# Pairing a minibinder with a strand of lipoate--protein ligase

An exposed β-strand poses an awkward chemical problem. Its backbone offers hydrogen bonds that almost any other strand could satisfy, so recognition depends on matching the greasy, polar and charged side chains around it. Here the strand belonged to a lipoate--protein ligase from a Spirochaetota bacterium, and its partner was a 66-residue minibinder.

Target sequence: MSIHVVLKNPGEKLVHIDIDFEKSTISWIHISGDFFLYPEEAIGDIEQALLGLPVDPQLIEQNICTLIKNNDIEMVGISVSTIVQGIQEAFAQS

Starting binder: MRVEFALYRLGDRYAVVNIYEYEDGRKTYYIRVYDDNGRLLNAYREEYVDYTDDELEEIVFNLLAQ

Here is the predicted structure of the unmutated complex.
């Protein structure tokens, strides 16, 4: 059963995060919304990089930032901090 | 009865929505709006309604913007 989080932060687009946890780790995640990534498929790469990670904000941030740097990903209308925030807020309500 | 929840964030405010689904598919929503310190600012409910996900989203963001 997924947890729904919908975020609208200043200067960003609307972001939906659907997420499931198992034993305090991310077992499934889908990130969608009005934002853009270049290349377009990069959101799937971010989702895959998060699978199996514990809910640890520094670790999550580091993994996403490393992926962005290594693959020259551009993010428009969404930030790494909003993704981390959505995961943390979903986990707090689980 | 099924119990679900969703969280909606608009900037420095967020709403926790508890969703109670009845056997006939209608739902009751309890909507609690908080500031970033966790202080409850307002509470609302929509009893025994048949809102779509988009309708709920619009309602909740309007409440957050007040």
């Amino acid at each position: 059963m997924s947890i729904h989080v919908v975020l609208k932060n200043p200067g960003e687009k609307l972001v939906h995060i659907d997420i499931d946890f198992e034993k305090s780790t991310i077992s499934w995640i889908h990130i969608s919304g009005d934002f853009f990534l270049y290349p377009e498929e990069a959101i799937g790469d971010i989702e895959q990089a998060l699978l199996g990670l514990p809910v640890d904000p520094q670790l999550i941030e580091q993994n996403i930032c490393t992926l962005i740097k290594n693959n020259d990903i551009e993010m428009v209308g969404i930030s790494v901090s909003t993704i981390v925030q959505g995961i943390q807020e979903a986990f707090a309500q689980s | 009865m099924r119990v679900e929840f969703a969280l909606y964030r608009l900037g420095d405010r967020y709403a926790v929505v508890n969703i109670y689904e009845y056997e006939d598919g209608r739902k009751t929503y309890y909507i609690r709006v908080y500031d970033d310190n966790g202080r409850l600012l307002n509470a609302y409910r929509e009893e025994y309604v048949d809102y779509t996900d988009d309708e709920l989203e619009e309602i909740v963001f309007n409440l957050l913007a007040q």

All structures and effects on binding below were computed, so treat them as plausible estimates and not as measurements.

In the starting model, the binder's first strand lay along the target's strand, with binder L7, R9 and the loop residue G11 making backbone hydrogen bonds across target H4, V6 and K8. Binder E57 and F61 reached the target from the first helix. Each round made one substitution in the template, meaning the best design up to that point.

## Round 1: L10Q

Predicted binding after L10Q was sharply reduced. In the binder's first strand, L10 had rested against target K8, but with glutamine the binder could not be placed reliably. Leucine probably suited the hydrocarbon stem of that lysine better than a polar amide did. The template kept L10.

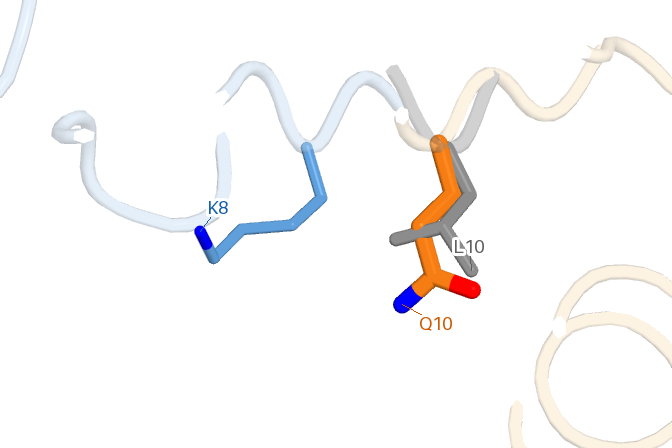
L10Q overlaid on the earlier pose beside target K8, with the old side chain gray, the new one orange and target residues blue. Dashes in these pictures mark polar contacts in a single prediction; the text follows the consensus of the predictions, so the two can differ.

## Round 2: E57K

The binder received E57K, and the computed outcome was a steep decline in binding. The helix glutamate had hydrogen-bonded to target H16, whereas the lysine variant found no dependable binding mode. Lysine reverses the charge and cannot accept a hydrogen bond, either of which may have mattered. E57 stayed.

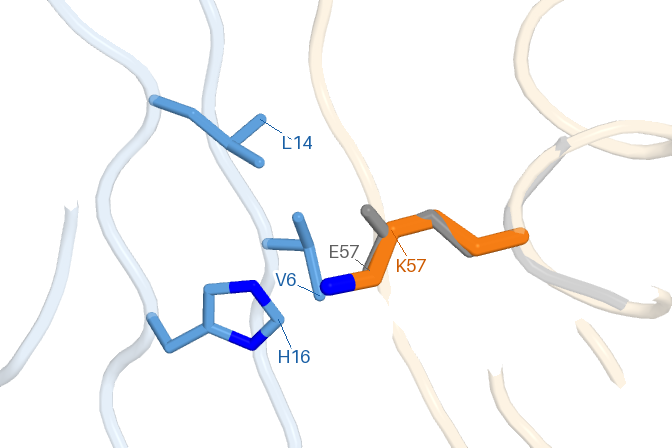
E57K superimposed on the earlier pose, with target V6, L14 and H16.

## Round 3: G11Y

Given G11Y, modelled binding rose. This loop position kept its backbone hydrogen bond to target K8, and the new ring lay against target K8, N9 and P10. Covering surface that glycine could not reach apparently outweighed the loss of contact between binder F61 and target K8. This variant became the template.

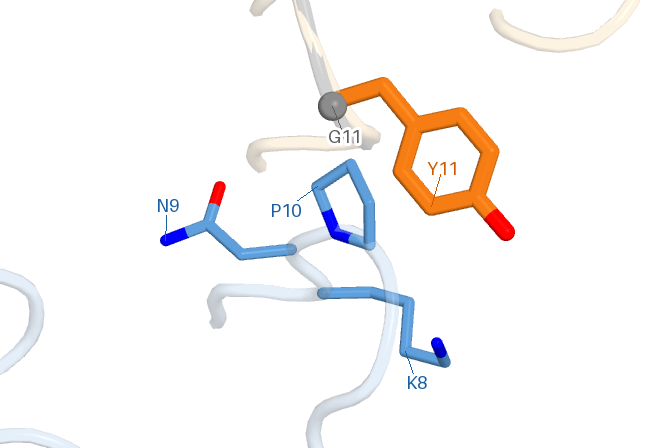
G11Y beside target K8, N9 and P10.

## Round 4: R9Q

With R9Q, the design was predicted to bind far less well than the template. Besides pairing its backbone with target V6 and K8, binder R9 had touched target L7 and formed a salt bridge with E89 on a target helix. Neutral glutamine cannot form that bridge, which may explain why no convincing complex emerged. R9 was retained.

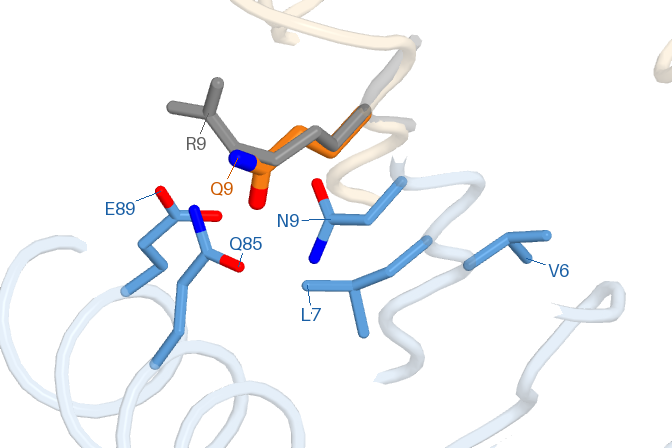
R9Q placed on the earlier pose, near target L7, Q85 and E89.

## Round 5: L7V

Variant L7V was predicted to be affinity-enhancing. Valine preserved the strand's backbone bonds to target H4 and V6 and its contacts with V5 and Q93, while giving up leucine's contact with E89. The contacts alone did not explain the gain, though β-branched residues generally favor strand geometry. V7 joined Y11 in the template.

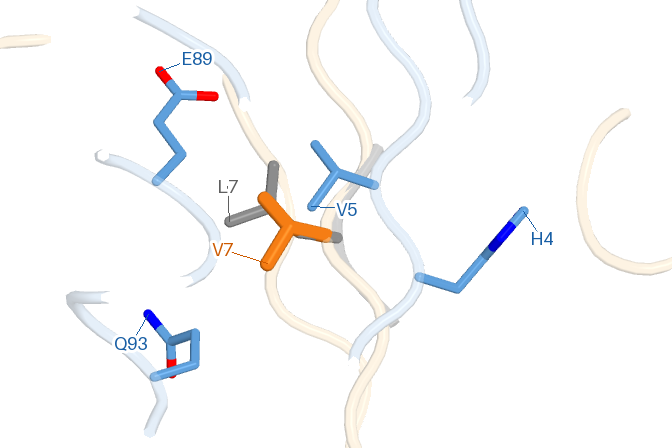
L7V among target H4, V5, E89 and Q93.

## Round 6: F5Y

As for F5Y, expected binding suffered badly. Early in the binder's first strand, F5 had only grazed target I3, H4 and Q93, and tyrosine did much the same while also brushing M1. Its hydroxyl may have added polarity without finding a partner, but such faint contacts left the size of the loss unexplained. The substitution was dropped.

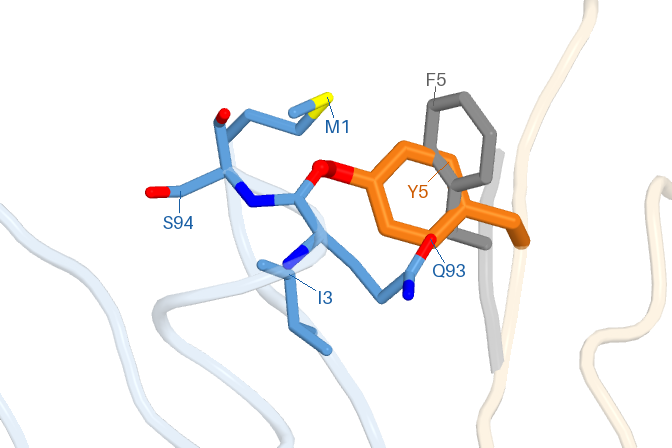
F5Y with target M1, I3, Q93 and S94.

## Round 7: A6V

Computed binding after A6V was greatly reduced. Valine sat more fully against target H4 than the strand's alanine had. Binder F5 also gained contact with target I3 and Q93, as did binder F61 with target K8. The added contact did not account for the result; perhaps the extra bulk strained the strand pairing. A6 remained.

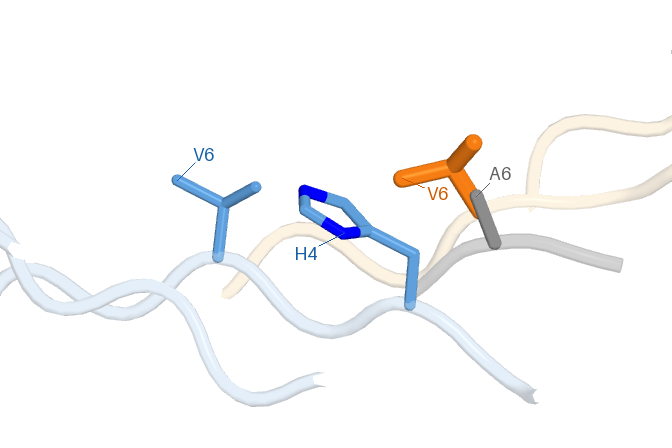
A6V next to target H4 and V6.

## Round 8: R9I

R9I was introduced, and predicted binding declined heavily. The variant had no trustworthy position on the target. Isoleucine suits strands and could in principle lie against target L7, but it has neither arginine's reach nor its charge, so losing the bridge to target E89 was a likely cause. The template was unchanged.

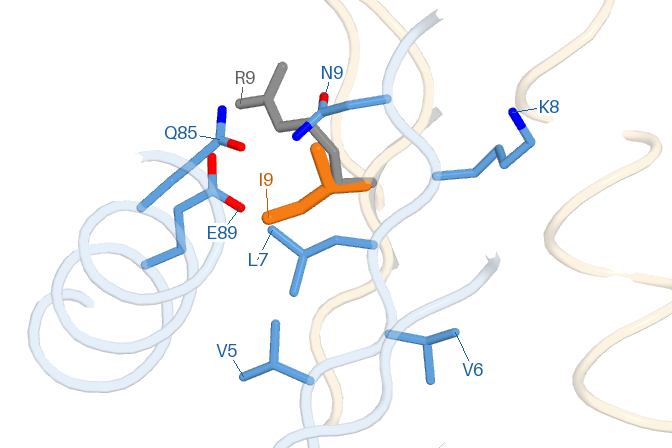
R9I overlaid on the earlier pose, near target L7, Q85 and E89.

## Round 9: Y8G

Given Y8G, modelled binding dropped steeply. Binder Y8 had covered target V6, and without its ring the complex became uncertain. Glycine removes that hydrophobic cover and makes a strand more flexible, and both effects could have contributed. Y8 was kept.

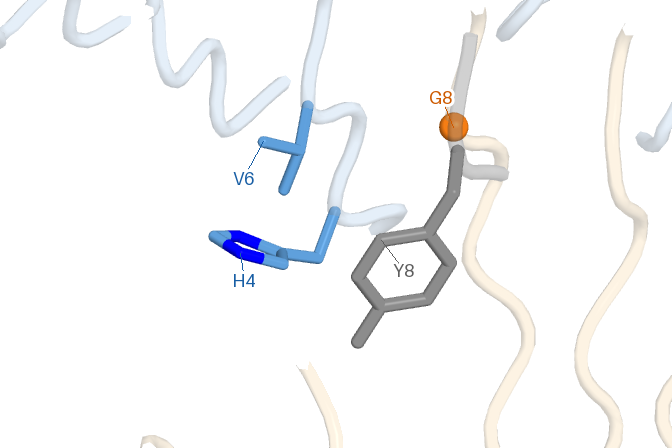
Y8G superimposed on the earlier pose, with target H4 and V6.

## Round 10: Y11W

With Y11W, the design fell below the template in predicted binding. Tryptophan held the loop's backbone bond to target K8 and still met N9 and P10, but it lost tyrosine's packing against K8. The larger ring seemed to fit this patch less completely, and Y11 stayed.

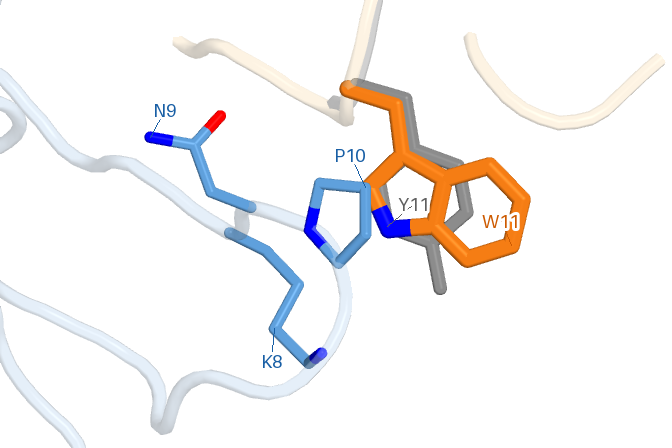
Y11W beside target K8, N9 and P10.

## Round 11: R9Y

Variant R9Y was computed to be strongly affinity-lowering. Where arginine had linked the binder's strand to target L7 and E89, tyrosine gave no reliable arrangement. A large side chain with a neutral hydroxyl was presumably no replacement for a charged one facing that glutamate. The template kept R9.

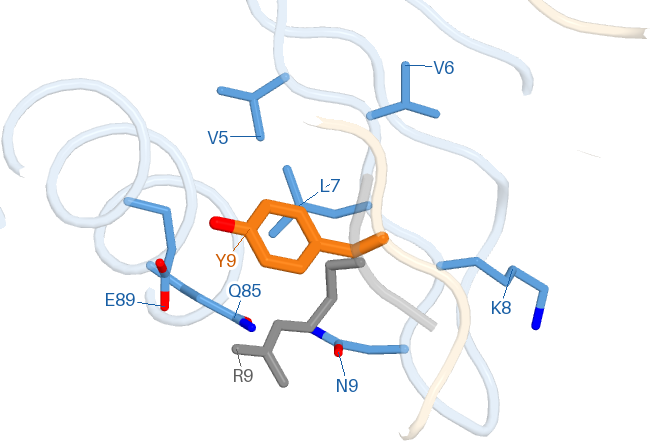
R9Y with target residues including L7, Q85 and E89.

## Round 12: V7F

In the case of V7F, predicted binding suffered greatly. The backbone bonds to target H4 and V6 survived, as did contact with V5, but the ring touched E89 in place of Q93. Leucine had also reached E89 and fared worse than valine, suggesting that this strand position preferred a compact, β-branched residue. V7 was retained.

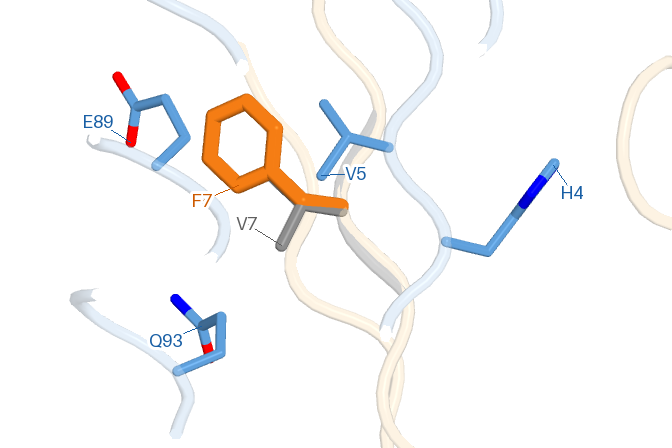
V7F among target H4, V5, E89 and Q93.

## Round 13: F61L

Expected binding after F61L was much reduced. From the binder's helix, F61 had reached a hydrophobic patch formed by target V6 and L14, whereas leucine made no consistent contact with the target. Being greasy was apparently insufficient without the ring's length and breadth. F61 stayed.

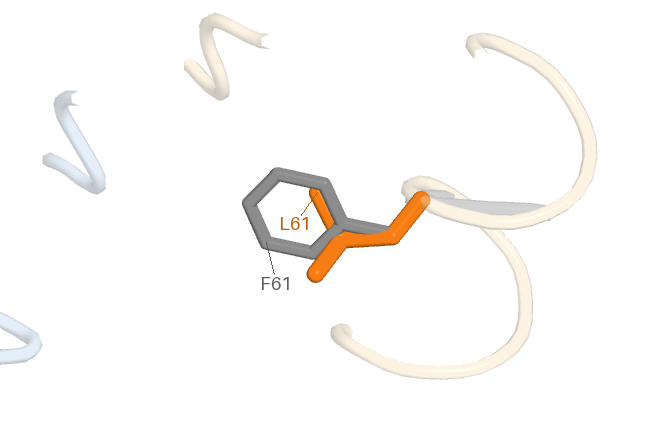
F61L with the old binder overlaid on the new pose and no target residue near enough to draw.

## Round 14: Y8H

The substitution Y8H brought a large decline in computed binding. The strand's tyrosine had lain over target V6, but the histidine variant could not be positioned with any certainty. Histidine is smaller and more polar, so, like glycine, it probably covered that valine poorly. It was not carried forward.

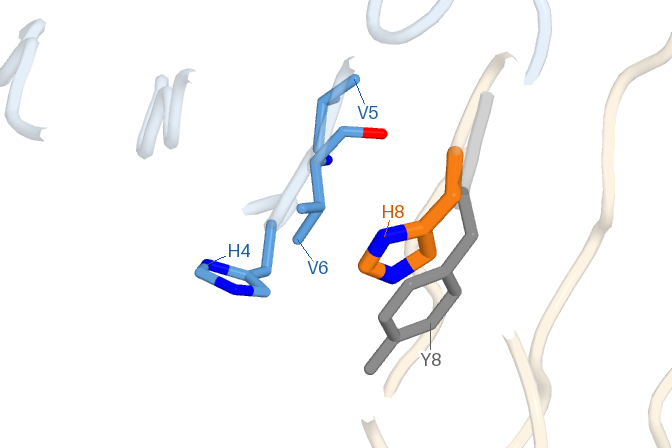
Y8H placed on the earlier pose, with target H4, V5 and V6.

## Round 15: E57F

Given E57F, predicted binding dropped sharply. Phenylalanine cannot reproduce the hydrogen bond from the binder's helix to target H16, and no well-defined complex resulted. Together with the lysine variant, this pointed to a need for an acceptor or a negative charge here. E57 remained.

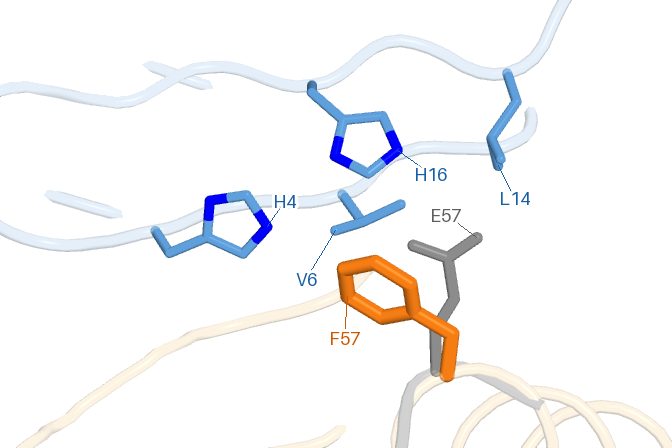
E57F overlaid on the earlier pose, with target H4, V6, L14 and H16.

## Round 16: F5I

With F5I, the design was predicted to bind better than the template. Isoleucine settled against target Q93, replacing phenylalanine's glancing contacts with I3, H4 and Q93. A β-branched aliphatic residue may have fitted both the strand and this surface better than either aromatic ring. I5 entered the template.

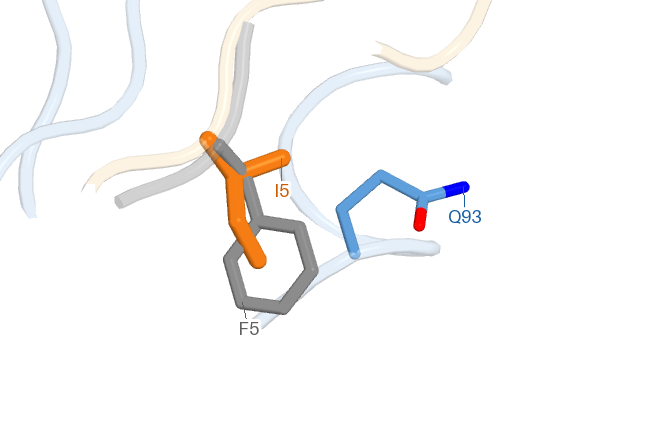
F5I beside target Q93.

## Round 17: R9K

Variant R9K was modelled as strongly affinity-lowering. Lysine kept the backbone bonds to target V6 and K8 and the contacts with L7 and Q85, and binder V7 picked up contact with target Q93. However, both the salt bridge and the packing with target E89 disappeared. Charge alone seemed inadequate without arginine's longer reach and broad guanidinium group, and R9 was kept.

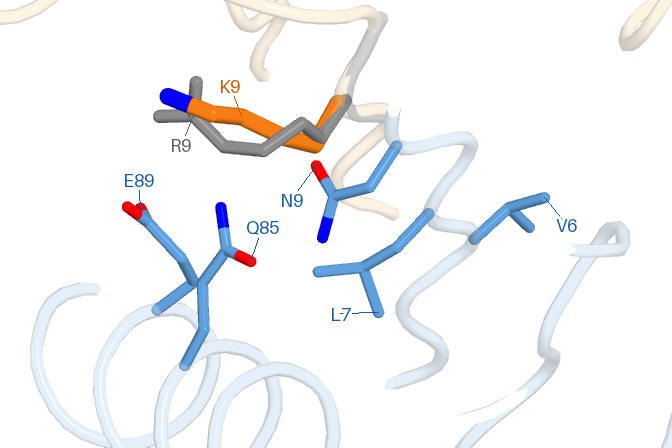
R9K with target V6, L7, N9, Q85 and E89.

## Round 18: F61Q

As for F61Q, computed binding suffered severely. With a polar amide replacing the helix's ring over target V6 and L14, the binder had no credible placement. Read alongside the leucine variant, this suggested that the patch needed both size and hydrophobicity. The template kept F61.

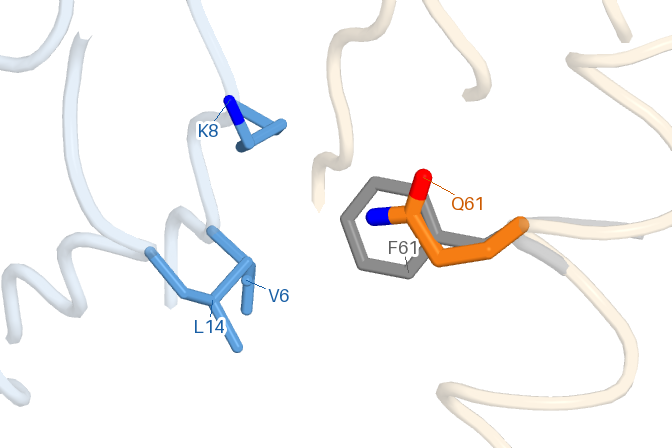
F61Q superimposed on the earlier pose, with target V6, K8 and L14.

## The resulting design: F5I/L7V/G11Y

The best design overall was F5I/L7V/G11Y, predicted to bind far better than the starting binder. Its interface was modelled with confidence and also included V16, from the binder's second strand, against target Q93.

Final binder: MRVEIAVYRLYDRYAVVNIYEYEDGRKTYYIRVYDDNGRLLNAYREEYVDYTDDELEEIVFNLLAQ

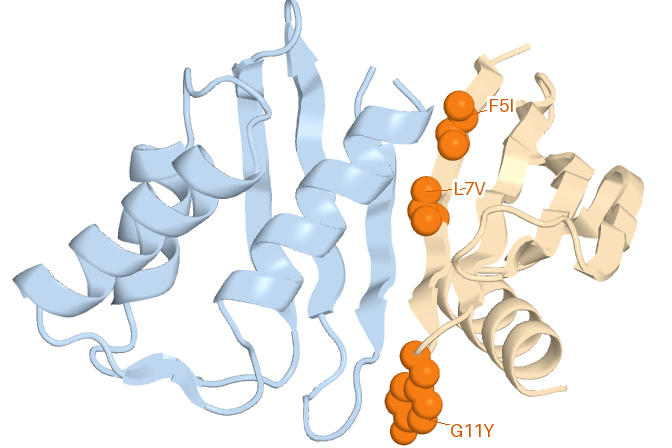
The final complex, with the target pale blue, the binder pale orange and the F5I/L7V/G11Y side chains as orange spheres.

## What this target wants from a binder

The predictions favored backbone pairing of binder positions 7, 9 and 11 with target H4, V6 and K8, supported by specific side chains. The polar anchors were arginine at 9, bridging to target E89, and glutamate at 57, hydrogen-bonded to target H16. Hydrophobic cover came from tyrosine at 8 over target V6, phenylalanine at 61 over target V6 and L14, and leucine at 10 along target K8. At 11, tyrosine spanning target K8, N9 and P10 did better than glycine or tryptophan.

Earlier in the binder's strand, the models preferred aliphatic residues: isoleucine at 5, alanine at 6 and valine at 7. They argued against aromatics at 5 or 7, added bulk at 6, a polar amide at 10, smaller or more polar residues at 8 or 61, and every replacement tried at 9 or 57, even lysine for arginine.